Nanobody substitutions against sulfur carrier protein ThiS

Target, ThiS from Actinomycetota: MEVRINGDWRTFPDGTTVAGLLEALGTAPRGIAVALDGEVVRRGDWAEVVVPAGARLEILTAVQGG

Starting nanobody binder, numbered sequentially along the chain: QVQLQESGGGLVQAGGSLRLSCAASGSTDNIIEEGWYRQAPGKQRELVAVIVLIWTKYADSVKGRFTISRDNAKNTVYLQMDSLRPEDTAVYYCNALDDGIPDKEYWGQGTQVTVSS

Here is the predicted structure of the unmutated complex.
């Protein structure tokens, strides 16, 4: 399936979760927030939320202390 | 360690409004997710609203009626509840996730909201 991540299209296996996607990207799980189609995906839900084809995923670093 | 203190619950008539507050104290620098959950008698606890950075998410049952917001200077998260209905009756818990090593989730003690018809 194809998903748009921070404006760039990427291809992942069907059924890839948010957690699986972050792992494949090599993104450290600390200090980040994830939104799917404009709605936040809670950290506790990353392993259960399957990213649908054509979704818009946004990954931001939490800006705290600096 | 983080302490969460809810306030603002009470009894209100249907159609009314309440504002819940959740003040966080202690080592709050690594808090990254904050939210409100509720649990009615005999039901599972459900997410009401969550705020992370600039993004929010609401339960479908409260969209358009409830608003989550944050005052960073006071380390306080609010839940503005408008157009209250009897089915909103529940204990409301605030929740915070600390992005430390390991991650740690904190809960308040809960505040009762009762909406009479």
């Amino acid at each position: 399936m194809e998903v748009r991540i921070n404006g760039d299209w990427r291809t992942f296996p069907d059924g890839t979760t948010v957690a699986g996607l972050l792992e494949a990207l090599g993104t450290a799980p600390r200090g980040i927030a994830v939104a799917l189609d404009g709605e936040v995906v809670r950290r506790g839900d990353w392993a259960e939320v399957v990213v649908p084809a054509g979704a818009r995923l946004e990954i931001l670093t939490a800006v705290q202390g600096g | 360690q983080v302490q969460l203190q809810e306030s603002g619950g009470g009894l209100v008539q249907a159609g009314g409004s309440l504002r819940l507050s959740c003040a966080a104290s202690g080592s709050t620098d690594n808090i990254i997710e904050e939210g409100w959950y509720r649990q009615a008698p005999g039901k599972q606890r459900e997410l009401v609203a969550v705020i992370v950075l600039i993004w929010t998410k609401y339960a479908d049952s409260v969209k358009g009626r409830f608003t989550i917001s944050r005052d960073n200077a006071k380390n306080t998260v609010y839940l503005q509840m408008d157009s209250l209905r009897p089915e909103d009756t529940a204990v409301y818990y605030c929740n915070a996730l600390d992005d430390g090593i390991p991650d740690k989730e904190y809960w308040g003690q809960g505040t009762q909201v009762t909406v009479s018809s």

All structures and effects on binding described here are computational predictions, not measurements.

Step 1. What follows from changing binder Lys57 to Tyr and Glu105 to Gln? Result: Predicted affinity falls, and the parent sequence, the best design so far, stays. Lys57, in CDR2, lies against target Glu39, while Glu105 has no steady partner. The variant cannot be placed reliably, but losing a positive charge beside an acid is a plausible cost.

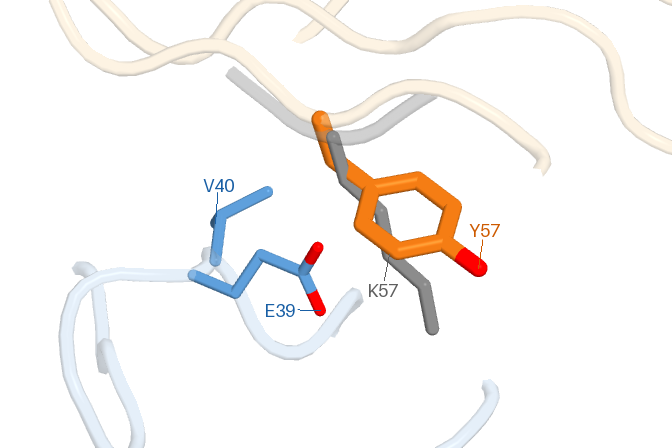
Lys57 to Tyr, overlaid on the parent pose near target Glu39 and Val40, with the old side chain gray, the new orange and target residues blue. Only one of the repeated predictions is pictured each time, with dashes for its possible hydrogen bonds; the description keeps to bonds found in a majority of the models.

Step 2. How do Val50 to Ile and Val52 to Ala fare in the binder's CDR2? Result: The pair is computed to be unfavorable and is dropped. Val50 touches target Arg42, and Val52 covers target Ala33 and Val40. Alanine may underfill that nonpolar patch, though the new pose is uncertain.

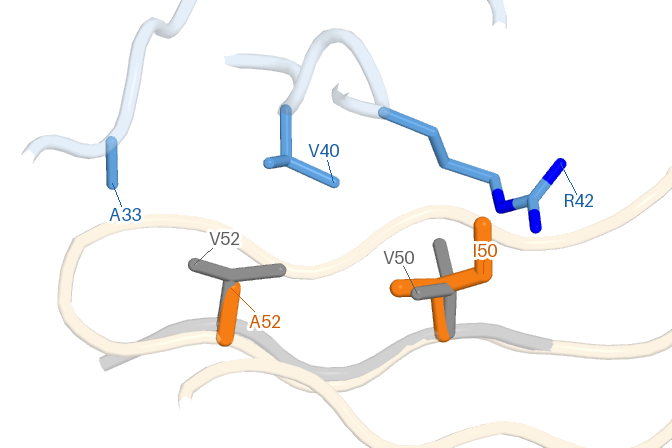
Val50 to Ile and Val52 to Ala, overlaid on the parent pose near target Ala33, Val40 and Arg42.

Step 3. What if binder Trp55 becomes Tyr and Lys57 becomes Asp? Result: This is predicted to be damaging, so the parent sequence stands. Trp55 spreads over target Ala33, Val34, Ala35, Val40, Glu58 and Leu60. No dependable pose emerges, but tyrosine offers less surface and aspartate could repel target Glu39.

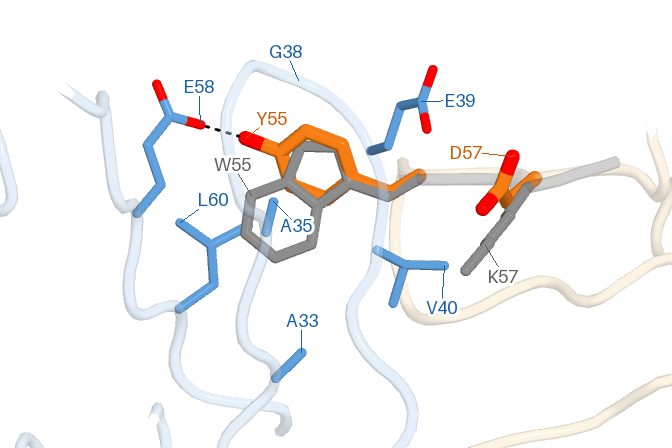
Trp55 to Tyr and Lys57 to Asp, with target Ala35, Glu39, Val40 and Leu60.

Step 4. What happens when binder Lys57 to Tyr is paired with Asp99 to Thr? Result: Predicted affinity falls, and neither is kept. Asp99, in CDR3, touches target Arg30, hydrogen-bonds to the target's Gly31 backbone and forms a salt bridge with its Arg43. The variant's placement is unclear, but both substitutions remove a charge that complements the target.

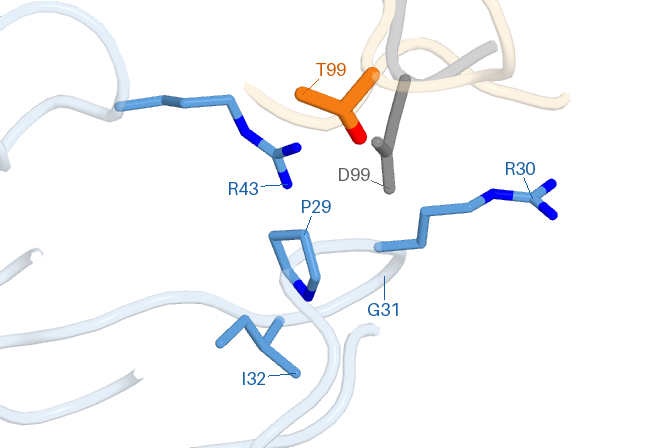
Asp99 to Thr, overlaid on the parent pose near target Arg30, Gly31 and Arg43.

Step 5. How does the binder respond to Leu53 to His with Trp55 to Tyr? Result: The pair is predicted to be tolerated, without gain, and is not adopted. Leu53 rests against target Ala33, Leu60 and Ala62, and the new contacts are unresolved. Since Tyr55 is tolerated here, Asp57 becomes the likelier culprit in step 3.

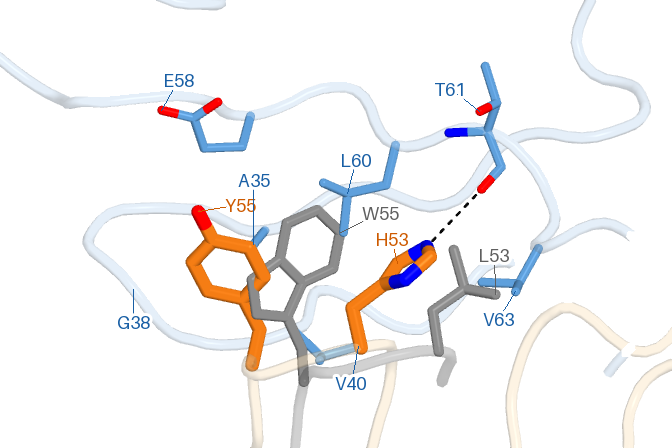
Leu53 to His and Trp55 to Tyr, with target Ala35, Val40, Leu60 and Thr61.

Step 6. What comes of binder Val52 to Thr and Asn95 to Gly? Result: They are computed to be unfavorable and are discarded. The pose is unreliable, but threonine would bring a hydroxyl to nonpolar target Ala33 and Val40. Asn95 has no steady target contact, although glycine there might loosen the base of CDR3.

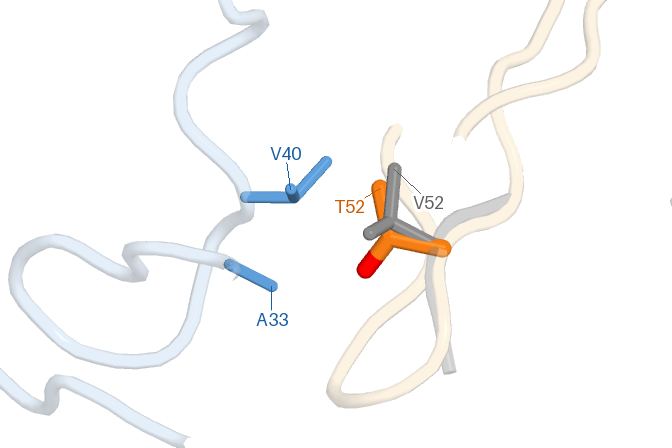
Val52 to Thr, overlaid on the parent pose near target Ala33 and Val40.

Step 7. What is the effect of binder Ile32 to Asn with Val50 to Ala? Result: Predicted affinity falls, leaving the parent sequence in place. The binder's Ile32, in CDR1, only grazes the target's Ile32 and Arg43. Alanine may offer target Arg42 too little surface, though the variant's geometry is in doubt.

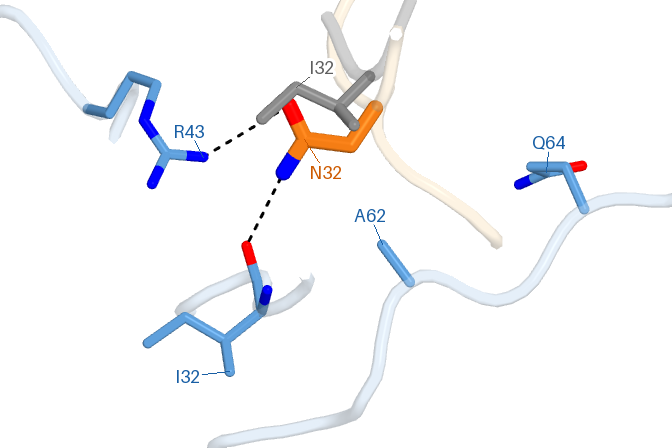
Binder Ile32 to Asn, with target Ile32, Arg43, Ala62 and Gln64.

Step 8. How do binder Trp55 to Leu and Ile101 to Pro fare? Result: They are predicted to be advantageous, and both enter the parent sequence. Leu55 keeps target Ala33, Ala35, Val40 and Leu60 while giving up Val34 and Glu58. Pro101 meets target Arg30 as isoleucine did, and binder Asp103 now also leans against target Arg43. Leucine may fit the nonpolar patch more neatly, or proline may stiffen CDR3; the two effects cannot be separated.

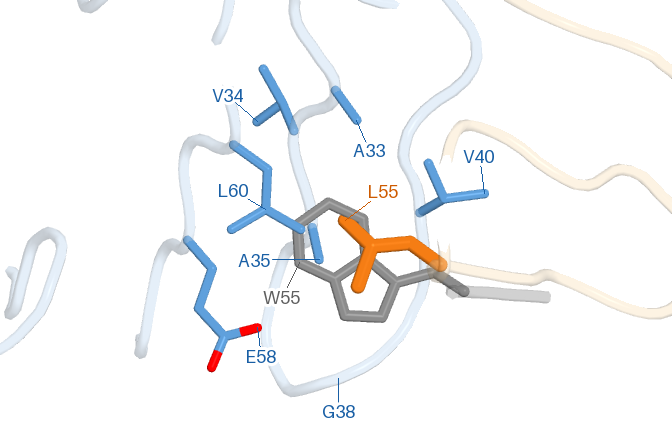
Trp55 to Leu, with target Ala33, Ala35, Val40 and Leu60.

Step 9. What if binder Ile54 becomes Gly and Asp99 becomes Glu? Result: Predicted affinity rises, and both carry forward. Glu99 preserves aspartate's contacts with target Arg30, Gly31 and Arg43. Position 54 loses target Leu60, binder Leu53 gains target Ile32, and binder Asp103 lets go of target Arg43, salt bridge included. These contacts do not readily explain the gain; glycine might ease the CDR2 turn.

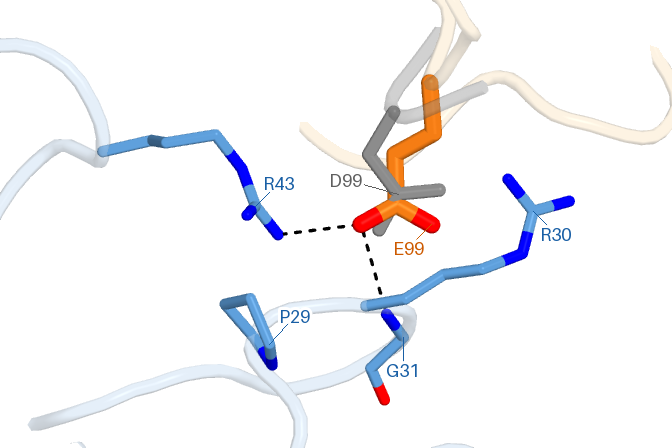
Asp99 to Glu, with target Arg30, Gly31 and Arg43.

Step 10. What follows from binder Val52 to Tyr and Leu55 to Lys? Result: Predicted affinity falls sharply, and both are rejected. The parent residues share target Ala33 and Val40, with Leu55 also reaching target Leu60. The complex is no longer well defined; a bulky ring and a charge probably suit this nonpolar surface poorly.

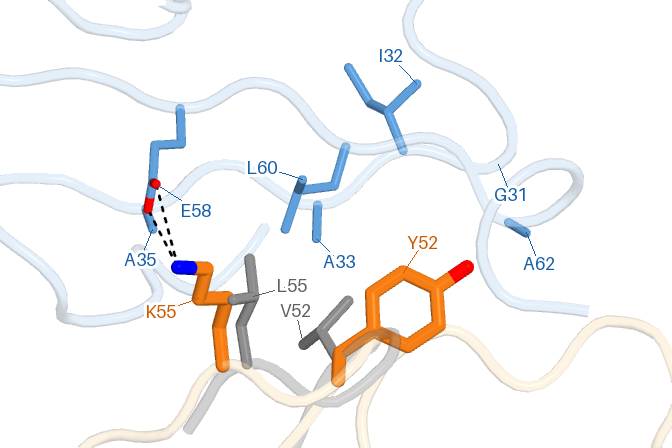
Val52 to Tyr and Leu55 to Lys, with target Ala33, Ala35, Glu58 and Leu60.

Step 11. How does the design respond to binder Val52 to Ile and Glu99 to Asn? Result: The pair is predicted to be severely damaging and is set aside. Asparagine cannot form the salt bridge to target Arg43, and isoleucine may crowd target Ala33 and Val40. With no trustworthy pose, either could be responsible.

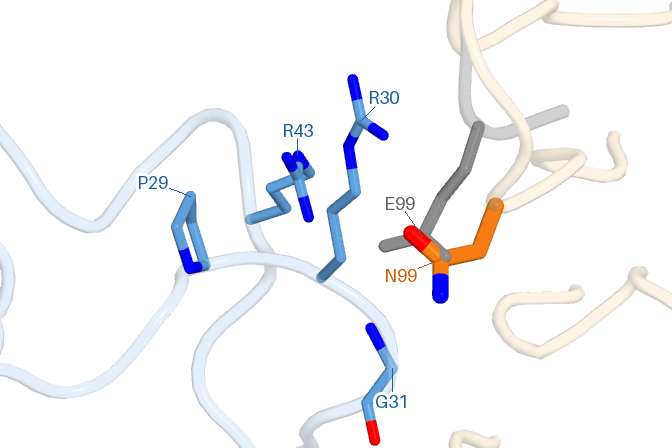
Glu99 to Asn, with target Arg30, Gly31 and Arg43.

Step 12. What about binder Val52 to Met with Lys57 to Asp? Result: This is computed to be strongly unfavorable, and the parent sequence remains. The arrangement is uncertain, but methionine may be too long for valine's place, and aspartate again puts a like charge near target Glu39.

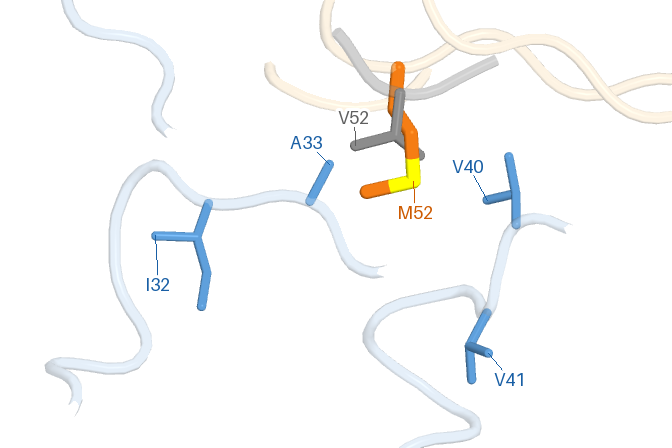
Val52 to Met, with target Ile32, Ala33 and Val40.

Step 13. What happens when binder Val50 and Thr56 both become Ala? Result: Predicted affinity falls steeply, so neither is retained. Ala50 still touches target Arg42, position 56 keeps its backbone-to-backbone hydrogen bond with target Val40, and binder Glu33 gains contact with target Arg43. The contacts leave the loss unexplained, though alanine might support the CDR2 strands less well.

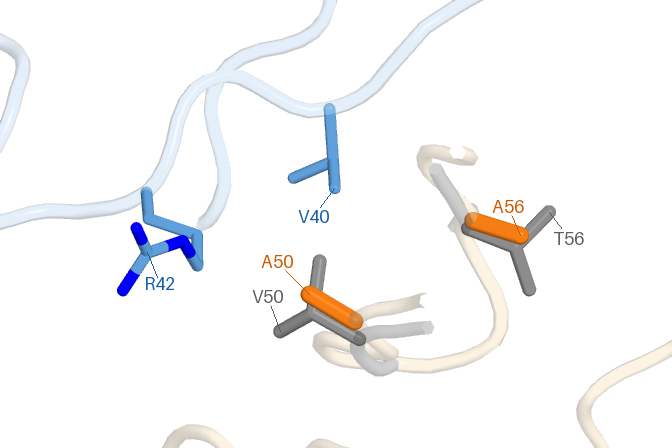
Val50 to Ala and Thr56 to Ala, with target Val40 and Arg42.

Step 14. How do binder Val50 to Leu and Thr56 to Lys fare? Result: They are predicted to be tolerated, with little change, and the parent sequence is kept. Leu50 reaches target Val40 as well as Arg42, and binder Glu33 again gains target Arg43. Lys56 retains the backbone bond to target Val40, which needs no particular side chain.

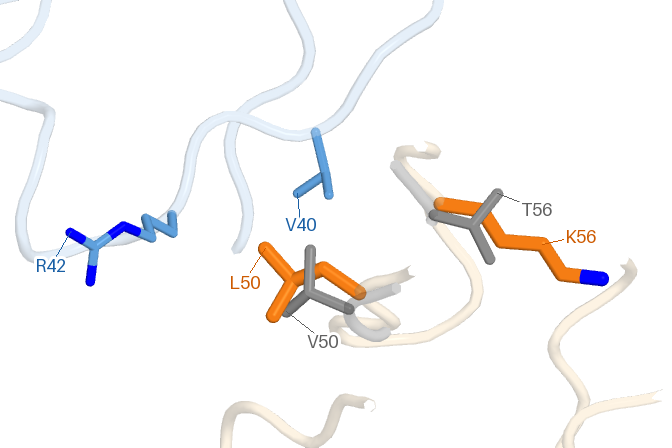
Val50 to Leu and Thr56 to Lys, with target Val40 and Arg42.

Step 15. What comes of binder Val52 to Leu and Thr56 to Glu? Result: The pair is computed to be highly unfavorable and is dropped. The new contacts cannot be read reliably. Leucine may misfit over target Ala33 and Val40, while glutamate adds negative charge in the vicinity of target Glu39.

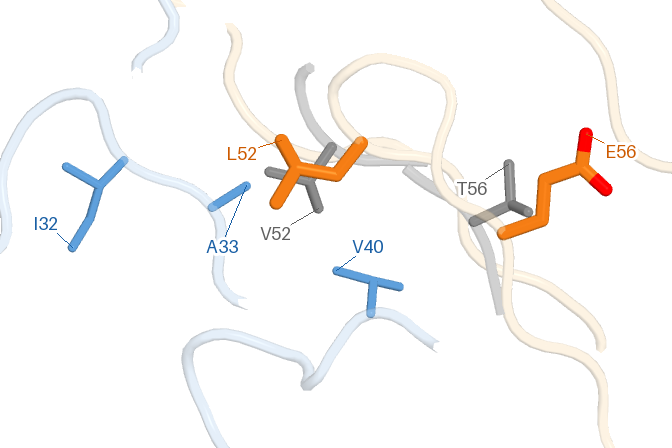
Val52 to Leu and Thr56 to Glu, with target Ile32, Ala33 and Val40.

Step 16. What if binder Ile32 becomes Asn and Leu53 becomes Met? Result: Predicted affinity rises, and both join the parent sequence. Asn32 trades contact with target Gly31 for a hydrogen bond to the backbone of target Ile32. The longer Met53 adds target Thr61 to leucine's partners, Ile32, Ala33, Leu60 and Ala62. Binder Asp103 regains its salt bridge to target Arg43 and binder Glu105 forms one with target Arg42, although binder Gly100 loses a backbone hydrogen bond to target Arg30. Either substitution may contribute, and the outcome casts suspicion on Ala50 in step 7.

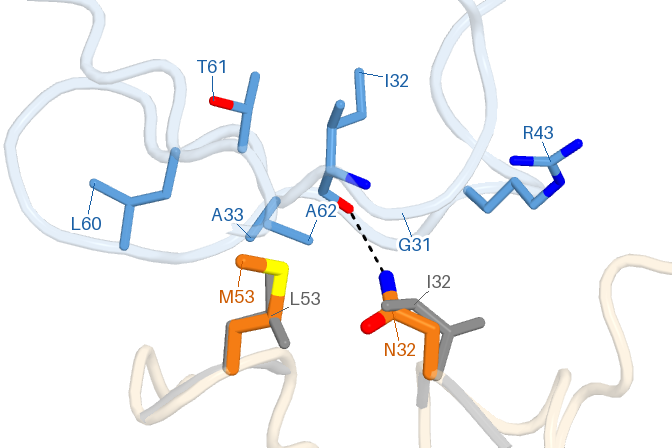
Binder Ile32 to Asn and Leu53 to Met, with target Ile32, Ala33, Leu60, Thr61 and Ala62.

Step 17. What is the effect of binder Leu55 to Thr with Thr56 to Ile? Result: They are predicted to be very damaging and are not kept. Thr55 still touches target Val40 but loses Leu60. Ile56 lacks the backbone bond to target Val40 and merely brushes target residues 38 to 40, suggesting that this edge of CDR2 loosens.

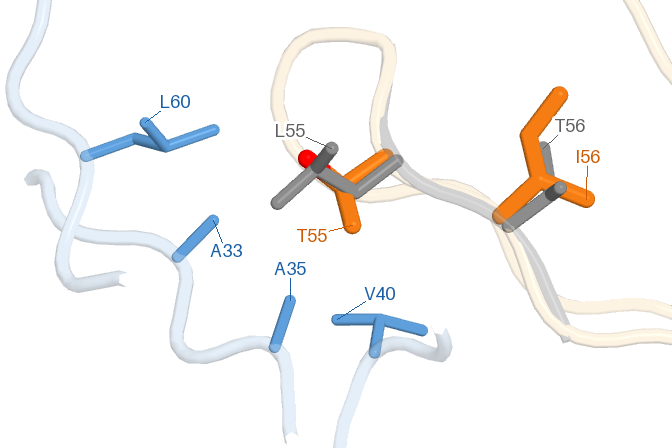
Leu55 to Thr and Thr56 to Ile, with target Ala33, Ala35, Val40 and Leu60.

The best design comes from step 16 and carries Asn32, Met53, Gly54, Leu55, Glu99 and Pro101. Its interface is confidently modelled, and its predicted affinity is far above that of the starting nanobody.

Final sequence: QVQLQESGGGLVQAGGSLRLSCAASGSTDNINEEGWYRQAPGKQRELVAVIVMGLTKYADSVKGRFTISRDNAKNTVYLQMDSLRPEDTAVYYCNALDEGPPDKEYWGQGTQVTVSS

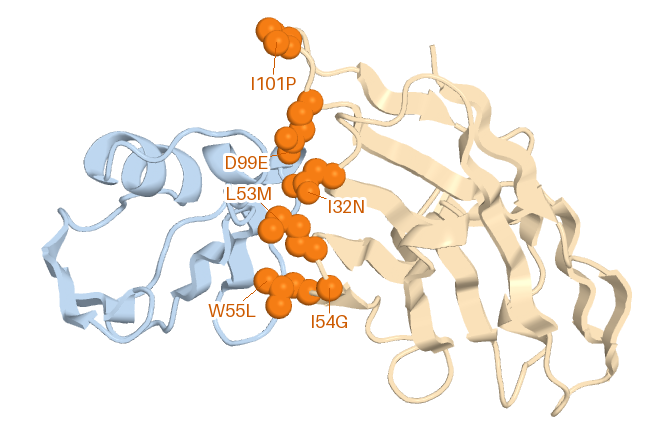
The final complex, with the target pale blue, the binder pale orange and side chains that differ from the start as orange spheres.

Because every substitution comes paired, preferences at single positions are inferences. Over target Ala33, Val40 and Leu60, the predictions favor nonpolar CDR2 side chains: valine at 52, methionine at 53 and leucine at 55. Beside target Arg42, valine or leucine suits binder position 50. They also favor backbone pairing between binder Thr56 and target Val40, and a hydrogen bond from binder Asn32 to the target backbone.

Around this patch, the predictions favor complementary charges. Binder Glu99 and Asp103 meet target Arg43, binder Glu33 and Glu105 meet target Arg42, and binder Lys57 and framework Lys63 meet target Glu39. Binder Tyr37 also hydrogen-bonds to target Arg42, while Leu97 and Pro101 rest against target Arg43 and Arg30 respectively.

The predictions disfavor replacing binder Val52, shrinking Val50 to alanine, putting lysine or threonine at 55, and removing the positive charge at 57 or the negative charge at 99.